The target is a protein of the Mor transcription activator family from Roseovarius. Its binding site combines an exposed loop, an arginine-rich helix and the start of a strand, and the minibinder faces it with two helices.

Target sequence: MEREPSWIDEMRADLGEAPVERFLSRAGGMRLYVPGTRIADSLLVTLAGRDIARWISARYAGEYLDVPSGRAQAREGLKHALREAPDTPVNELANRFGVTARRVLQVKAELAEEEEPPLLKVMRKASSE

Starting binder: MSEEEKKKIKAIKALNRMQKFLIIYAIQYNEAVKKGEKEEAEFYKEVFELTLKEYNKKLKKLQ

A model of the two together, with the target as the first chain:
């Protein structure tokens, strides 16, 4: 039996990573009512913007959604902790944030890539080709 | 009740809800047009169109 993608994964495929990450950072861990009326004035539109609100409303109007508590929120917390104390043991961070050690290592790599100056990133990529 | 039957019942309930909200979105669109609220009208037109697309997609999965 094949596992169907989560509604978050479908939304990323349709609308892109950046808007979904922003939505998760704002609404992660919340239980949101998806209105079928006066949607434009809703908490959902306030948190998600009109594009994401339309996507969600088209599928789940009249339901409550549990927004994942958040890879994005754990990611931002992990990045903050790593910037403050780069030598913190991986297993300590995994335990503190309730994630796997593998996830902590992924976030460490993302943080290192973000701090690389854009010009050096372009030069490194060009030389590897 | 099997997991497959539970999924089917859930899908049928979702289709019924979508049908209800398609009607509501059409009413809200017409209300916005009457009031001259162009951005609101466009919003409900777009959510209607997306809901209809998802409705048809989900309906095909049941067949």
């Amino acid at each position: 039996m094949e596992r169907e993608p989560s509604w978050i994964d479908e939304m990323r495929a349709d609308l892109g990573e950046a808007p979904v990450e922003r939505f998760l950072s704002r609404a992660g861990g919340m239980r949101l009512y998806v209105p079928g009326t006066r949607i434009a004035d809703s908490l959902l539109v306030t948190l998600a913007g009109r594009d994401i609100a339309r996507w969600i409303s088209a599928r789940y109007a009249g339901e409550y959604l549990d927004v994942p508590s958040g890879r994005a929120q754990a990611r931002e917390g992990l990045k903050h902790a790593l910037r403050e104390a780069p030598d913190t043991p991986v297993n300590e961070l995994a335990n503190r944030f309730g994630v796997t050690a593998r996830r902590v290592l992924q976030v460490k790599a993302e943080l290192a890539e973000e701090e690389e100056p854009p010009l050096l990133k372009v030069m490194r990529k060009a030389s590897s080709e | 009740m099997s997991e497959e039957e539970k999924k089917k019942i859930k899908a049928i309930k979702a289709l019924n809800r979508m049908q209800k909200f398609l009607i509501i979105y059409a009413i809200q669109y017409n209300e916005a047009v009457k009031k001259g609220e162009k951005e609101e009208a466009e919003f409900y037109k777009e959510v209607f169109e997306l809901t209809l697309k998802e409705y048809n997609k989900k309906l095909k999965k049941l067949q």

The target's loop includes Gly36, Thr37 and Arg38, followed by Ile39. Its helix runs from Arg50 through Tyr60 and leads into Ala61, Gly62 and Glu63. All structures and outcomes here are computed predictions, with no experiment behind them. Every edit is to the binder, and each variant is compared with the baseline, the best design so far.

In the binder's first helix, Phe21 rests against target Gly36, Ala61 and Gly62, while Ile27 has no lasting target contact. What do Phe21Tyr and Ile27Lys do together?

Result: The calculation is essentially indifferent, and the baseline stays. Tyr21 keeps the same partners, Lys27 finds none, and binder Phe43 gains contact with target Ala40. The site seems to accept either ring at position 21.

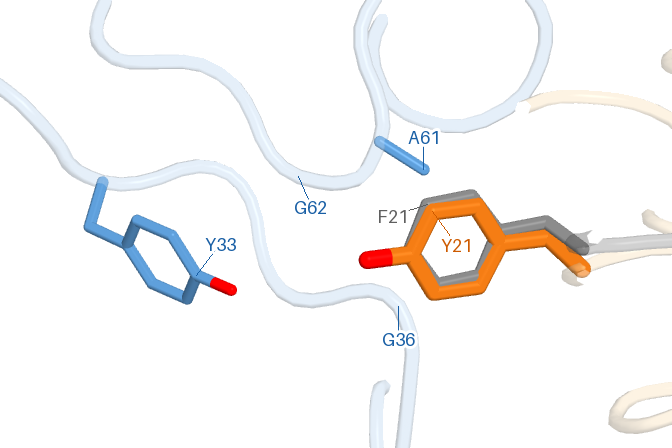
Phe21Tyr near target Gly36, Ala61 and Gly62, with the old side chain gray, the new one orange and target residues blue. Each close-up shows one of several predicted models, with close polar atoms joined by dashes; the text goes by what most predictions agree on, which may be fewer bonds.

Binder Met18 grazes target Ala58 and Arg59, and Phe43, in the second helix, lies against target Ile39, Arg50 and Arg54. How does Met18Gln with Phe43Leu fare?

Result: The pair is disfavored, and the binder cannot be placed reliably. Leucine may cover the target less well than a flat ring, but the polar Gln18 could also be responsible.

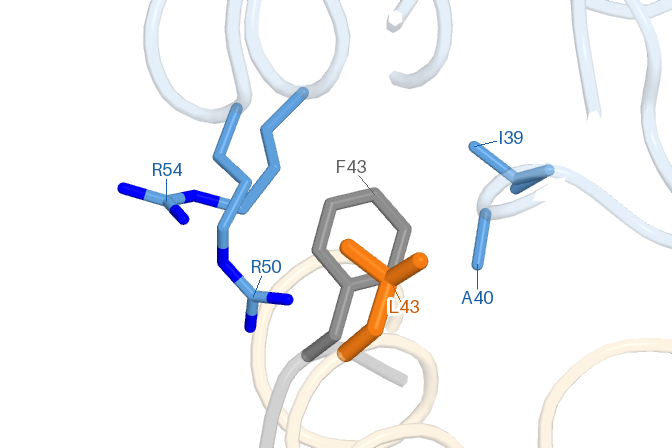
Phe43Leu beside target Ile39, Ala40, Arg50 and Arg54.

Binder Glu46 and Val47 both touch target Arg54, the glutamate through a salt bridge. What follows from Glu46Tyr and Val47Pro?

Result: The calculation strongly disfavors them and gives no dependable binding geometry. Tyrosine removes a complementary charge, and proline interrupts a helix's backbone hydrogen bonding, so either could do the damage.

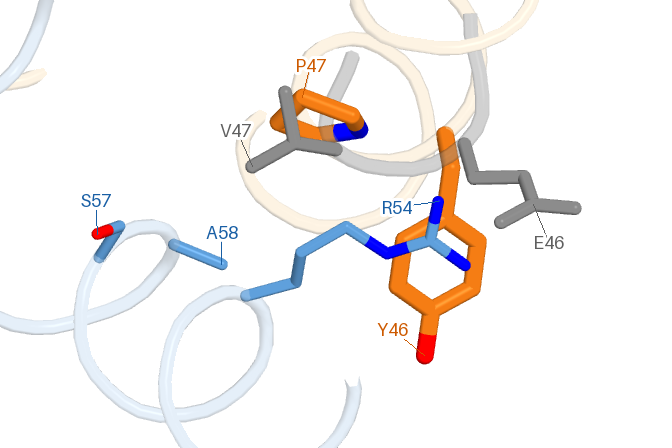
Glu46Tyr and Val47Pro near target Arg54, Ser57 and Ala58.

Tyr25, in the binder's first helix, contacts target Gly36 and Ile39, whereas Lys58, late in the second, has no regular partner. What is the effect of Tyr25Val with Lys58Arg?

Result: This variant is favored and becomes the baseline. Val25 makes no sustained contact, and Arg58 only brushes target Arg59 and Tyr60. Binder Phe21 trades target Gly62 for Ile39 and Ser57, Phe43 reaches target Ala40, and Arg17 loses its hydrogen bond to the target's Ala61 backbone. These shifts do not clearly explain the gain or assign it to either edit.

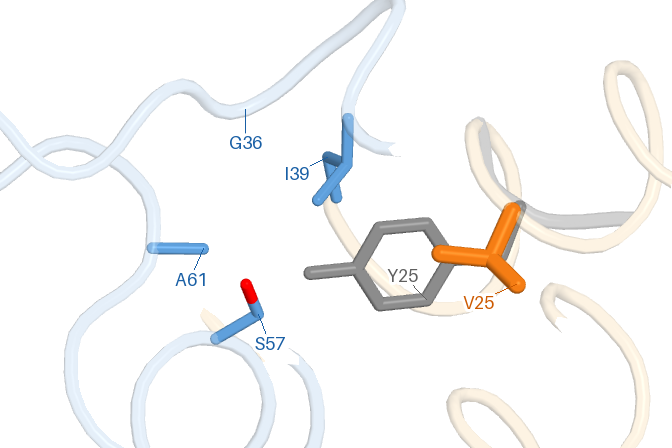
Tyr25Val near target Gly36, Ile39, Ser57 and Ala61.

Binder Val25 now sits clear of the target. How does Val25Phe compare?

Result: The calculation favors phenylalanine, which is carried forward. The ring reaches target Gly36, and binder Arg17 now touches target Tyr60 and hydrogen-bonds to the backbone of Arg59 and Ala61. Binder Phe21 lets go of target Ile39 and Ser57, and Gln28 loses a hydrogen bond to the target's Arg38 backbone. Glycine leaves the backbone exposed, so a ring lying against it may steady the first helix.

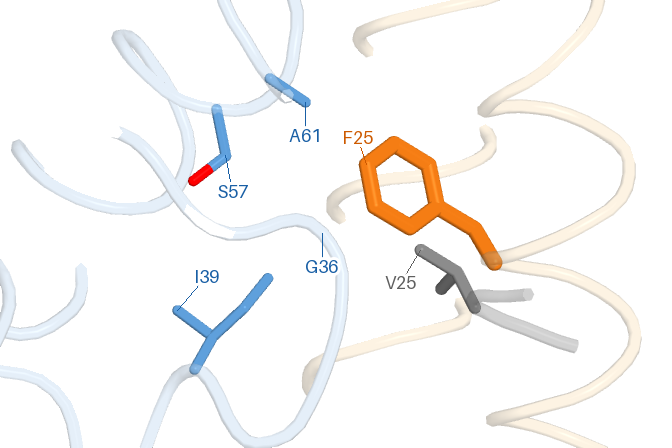
Val25Phe near target Gly36, Ile39, Ser57 and Ala61.

Further along that helix, binder Gln28 leans on target Thr37. What happens with Gln28Asp?

Result: It is heavily disfavored. Asp28 only skims target Gly36, Thr37 and Arg38, while binder Phe25 picks up target Ile39 and Arg17 loses target Tyr60. Aspartate is probably too short to fit against the loop, and burying its charge may be costly despite the nearby arginine.

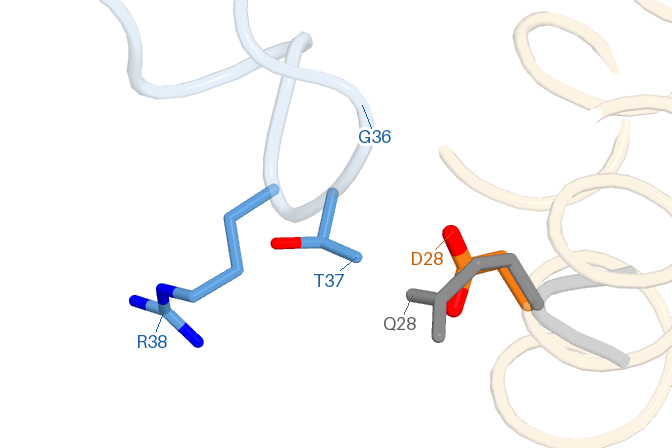
Gln28Asp beside target Gly36, Thr37 and Arg38.

Binder Arg17 forms a salt bridge with target Glu63, touches Tyr60 and hydrogen-bonds to the backbone of Arg59 and Ala61. What does Arg17Glu do?

Result: The charge reversal is strongly disfavored, and the modelled complex becomes uncertain. Glutamate would be expected to repel target Glu63 and cannot donate hydrogen bonds to backbone carbonyls.

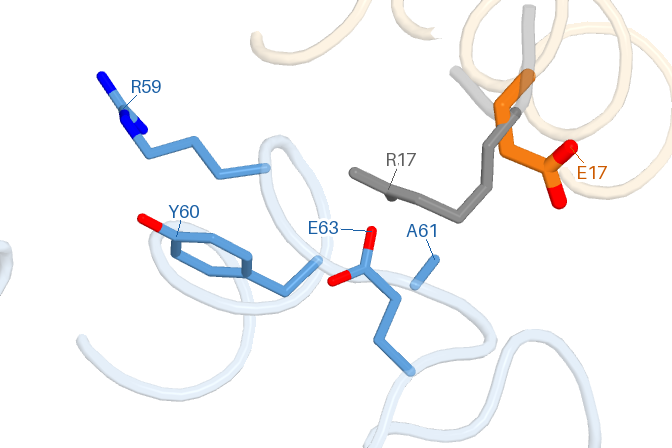
Arg17Glu near target Arg59, Tyr60, Ala61 and Glu63.

Binder Phe25 covers target Gly36, and binder Glu54 pairs with target Arg59 while lying near the like charge of target Glu10. How do Phe25Tyr and Glu54Leu fare?

Result: The calculation disfavors them by a wide margin. Tyr25 adds contact with target Ile39 and a hydrogen bond to the Ser57 backbone. Leu54 touches target Ala58 and Arg59 but cannot form the salt bridge, and binder Arg17 loses its backbone hydrogen bonds. Those polar losses plausibly outweigh the new contacts, though neither edit is isolated.

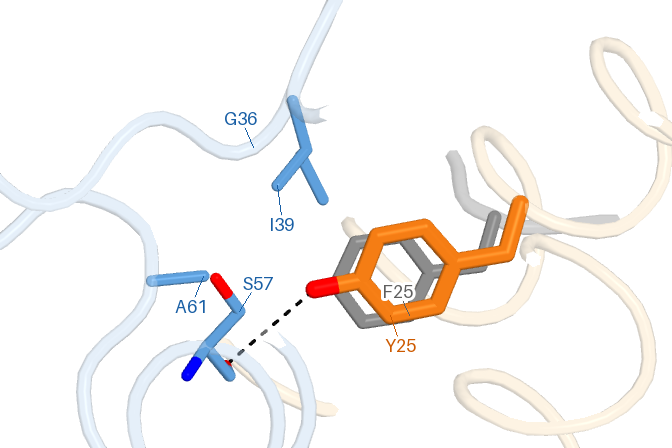
Phe25Tyr near target Gly36, Ile39, Ser57 and Ala61.

Binder Arg17 engages both target Glu63 and the backbone just before it. What is the effect of Arg17Lys, which keeps the positive charge?

Result: Lysine is disfavored, though less severely than glutamate. It retains the salt bridge to target Glu63 but loses Tyr60 and the backbone hydrogen bonds. Binder Glu40 also loses a salt bridge to target Arg50. Charge seems to do part of the job, with arginine's broad guanidinium group supplying the rest.

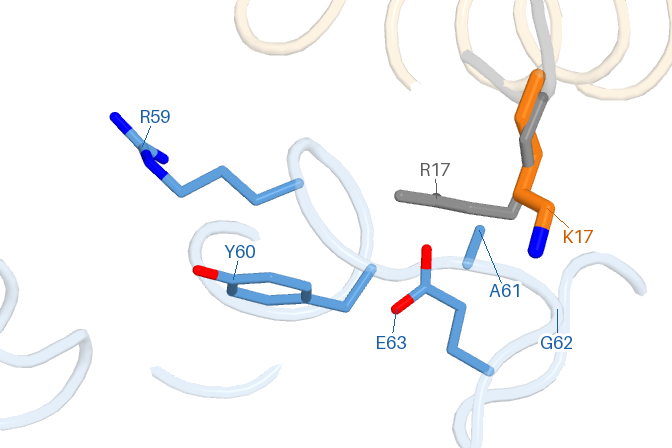
Arg17Lys near target Arg59, Tyr60, Ala61 and Glu63.

Binder Ile24 lightly touches target Gly36 and Thr37, and binder Glu39 just reaches target Arg50. What comes of Ile24Tyr with Glu39Lys?

Result: The combination is sharply disfavored. Tyr24 settles against target Thr37, which binder Gln28 no longer contacts. Lys39 remains marginal, while binder Glu40 loses its bridge to target Arg50 and lies near the negative target Asp41. Crowding at the loop and added positive charge beside Arg50 are both possible causes.

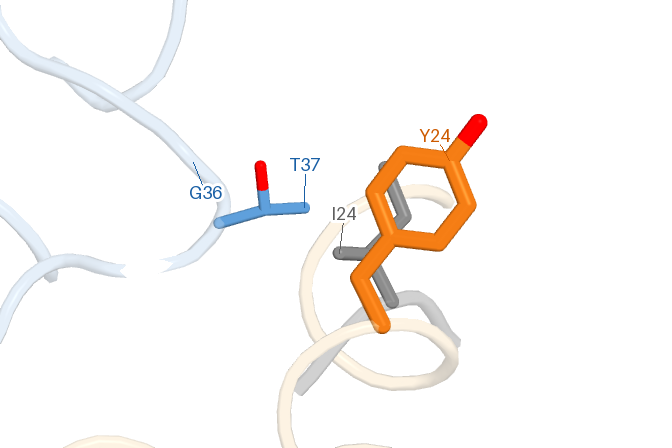
Ile24Tyr beside target Gly36 and Thr37.

Binder Ile24 borders the target's loop, and Phe43 spans target Ile39, Arg50 and Arg54. How does the calculation treat Ile24Asn with Phe43Gln?

Result: It strongly disfavors the pair and finds no convincing placement. Both edits put amides where hydrocarbon was, which probably suits target Ile39 and the arginines' aliphatic stems poorly. Their separate costs are unknown.

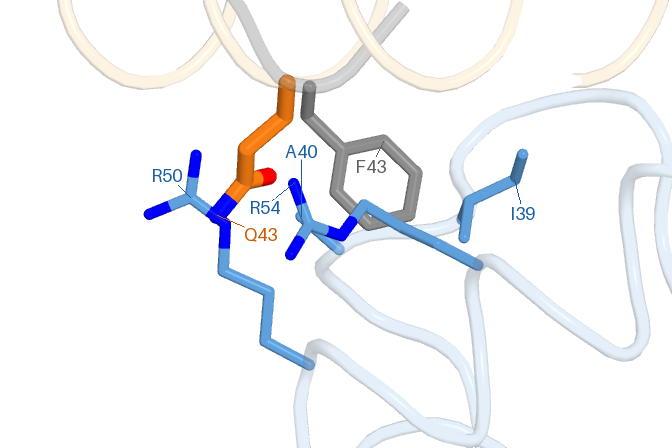
Phe43Gln beside target Ile39, Ala40, Arg50 and Arg54.

Binder Arg58 sits close to another positive residue, target Arg59. What does Arg58Gln change?

Result: Glutamine is disfavored by a large margin. It has no stable target contact, and binder Glu40 loses its bridge to target Arg50, although binder Glu54 is no longer close to target Glu10. Removing like-charge neighbors might be expected to help, so the local contacts leave this penalty unexplained.

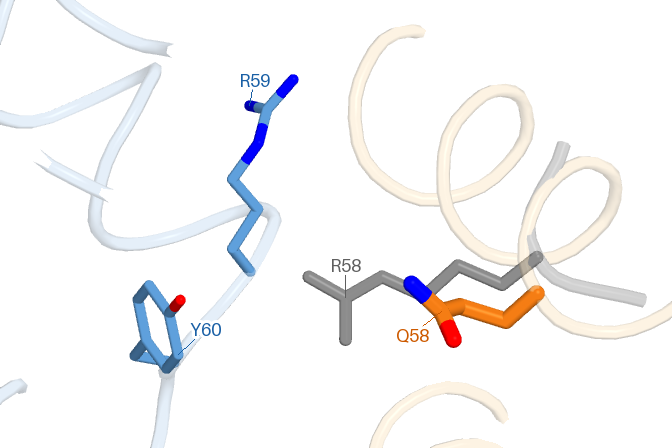
Arg58Gln near target Arg59 and Tyr60.

Binder Phe25 lies over target Gly36. How does Phe25Thr compare?

Result: The calculation disfavors threonine. Thr25 falls short of the target, binder Phe21 shifts onto target Ile39 and Ser57, and Arg17 loses target Tyr60 and its backbone hydrogen bonds. This resembles the arrangement with Val25, suggesting that a small, branched side chain positions the helix less well than phenylalanine.

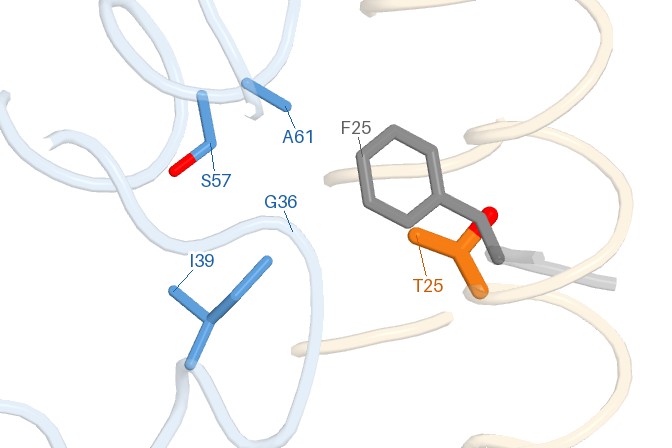
Phe25Thr near target Gly36, Ile39, Ser57 and Ala61.

Binder Met18 makes glancing contact with target Ala58, and binder Arg58 neighbors target Arg59. What happens when Met18Glu is combined with Arg58Gln?

Result: This variant is strongly disfavored, with no trustworthy docked structure. Arg58Gln is already very costly alone, so the effect of Glu18 remains unclear, beyond its failure to rescue the design.

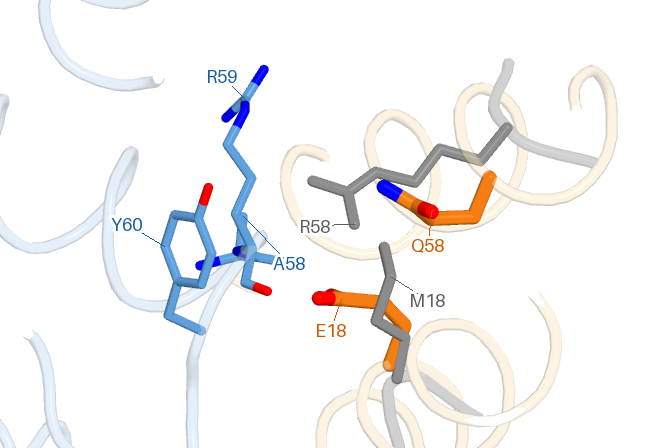
Met18Glu and Arg58Gln near target Ala58, Arg59 and Tyr60, with the variant overlaid on the baseline's pose.

Binder Phe21 covers target Gly36, Ala61 and Gly62, and Thr51, in the second helix, meets target Ala58. What do Phe21Ala and Thr51Leu do?

Result: They are heavily disfavored, leaving the binder's position unresolved. Alanine may leave a gap where the ring was, and leucine may crowd the close approach to target Ala58, but the two effects cannot be separated.

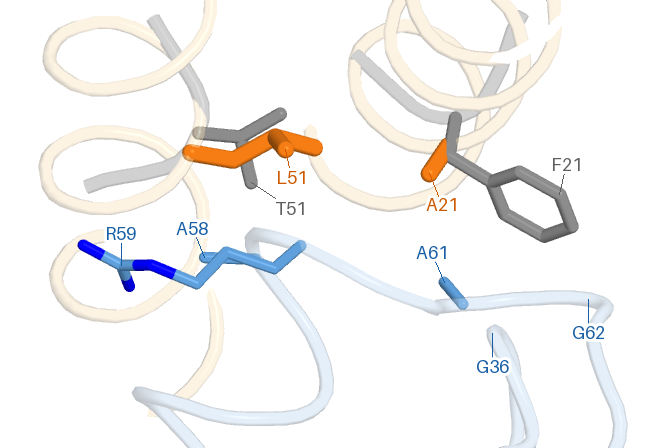
Phe21Ala and Thr51Leu near target Gly36, Ala58, Ala61 and Gly62, with the variant overlaid on the baseline's pose.

Binder Phe43 nestles among target Ile39, Arg50 and Arg54. What is the effect of adding a hydroxyl through Phe43Tyr?

Result: Tyrosine is disfavored. It keeps those partners, but binder Glu40 loses its bridge to target Arg50, and Val47 loses contact with target Arg54. The hydroxyl gains no hydrogen bond to the target and may nudge the second helix out of its fit.

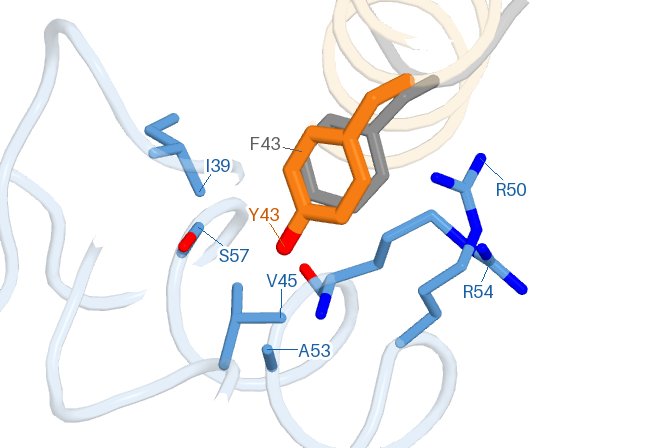
Phe43Tyr among target Ile39, Val45, Arg50, Ala53, Arg54 and Ser57.

Binder Phe21 contacts target Gly36, Ala61 and Gly62, while neighboring Leu22 has no persistent target contact. How does Phe21Tyr with Leu22Ala fare?

Result: The calculation favors this pair, making it the new baseline. Tyr21 keeps the same partners, Ala22 stays off the target, and binder Phe25 gains target Ser57. Since Phe21Tyr made no difference alongside Ile27Lys, the smaller residue at 22 may help the rings settle, but neither edit has been tried alone.

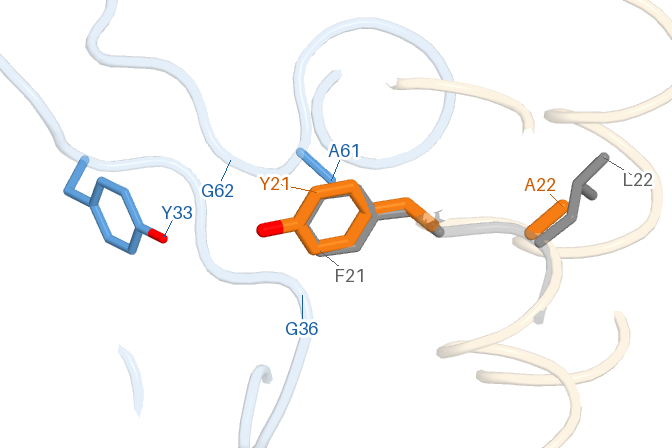
Phe21Tyr and Leu22Ala near target Tyr33, Gly36, Ala61 and Gly62.

Binder Val47 fits against target Arg54, Ser57 and Ala58. What does Val47Ala do?

Result: Alanine is disfavored, and the baseline stands. Ala47 keeps target Arg54 but no longer reaches Ser57 or Ala58, so valine's extra methyl groups probably fill useful space between the helices.

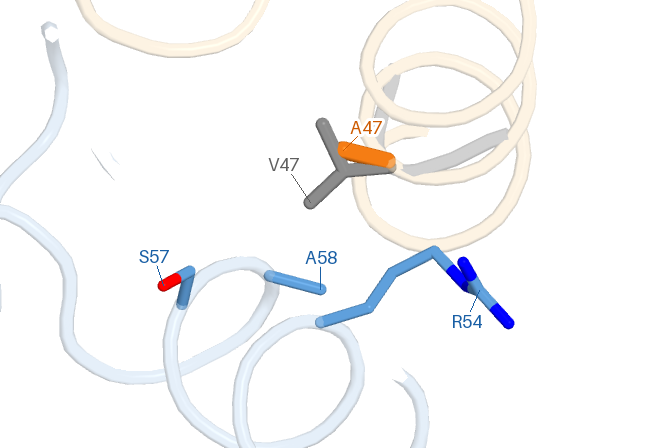
Val47Ala beside target Arg54, Ser57 and Ala58.

The best design overall carries Phe21Tyr, Leu22Ala, Tyr25Phe and Lys58Arg. The calculation strongly favors it over the start and models its interface with confidence.

Final binder: MSEEEKKKIKAIKALNRMQKYAIIFAIQYNEAVKKGEKEEAEFYKEVFELTLKEYNKRLKKLQ

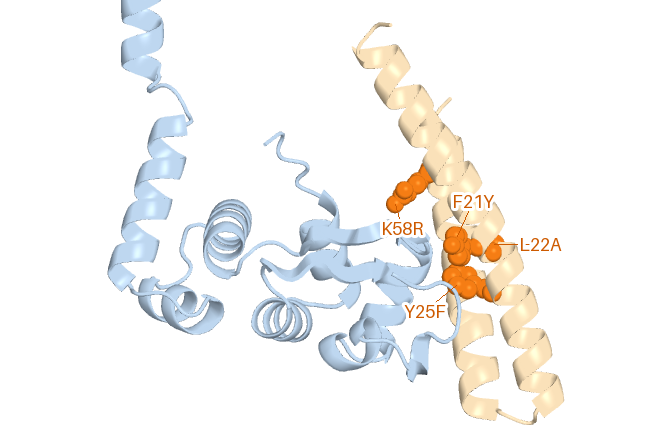
The whole final complex, with the target pale blue, the binder pale orange and the side chains that differ from the start as orange spheres.

On the binder's first helix, the predictions favor aromatic rings over the target's small residues: tyrosine or phenylalanine at 21 against Gly36, Ala61 and Gly62, and phenylalanine at 25 against Gly36, Ser57 and Ala61, with alanine at 22 in the best combination. Flanking these, they favor arginine at 17 for target Glu63, a pairing that persists in the final model although the backbone hydrogen bonds do not, and glutamine at 28 for target Thr37.

On the second helix, they favor phenylalanine at 43 and valine at 47 against the target's Ile39 and arginine-rich helix. Binder Glu40, Glu46 and Glu54 complement target Arg50, Arg54 and Arg59 respectively, while binder Tyr44 and Thr51 hydrogen-bond to the target's backbone, though none of these was edited alone. Arginine at binder position 58 is strongly preferred to glutamine, for reasons the contacts do not reveal.

The predictions argue against replacing binder Arg17, even with lysine, putting aspartate at 28, shrinking 25 or 47, or adding a hydroxyl at 43. Less certainly, because the evidence comes from paired edits, they also discourage helix-breaking proline, removal of the rings at 21 and 43, and loss of the glutamates that face the target's arginines.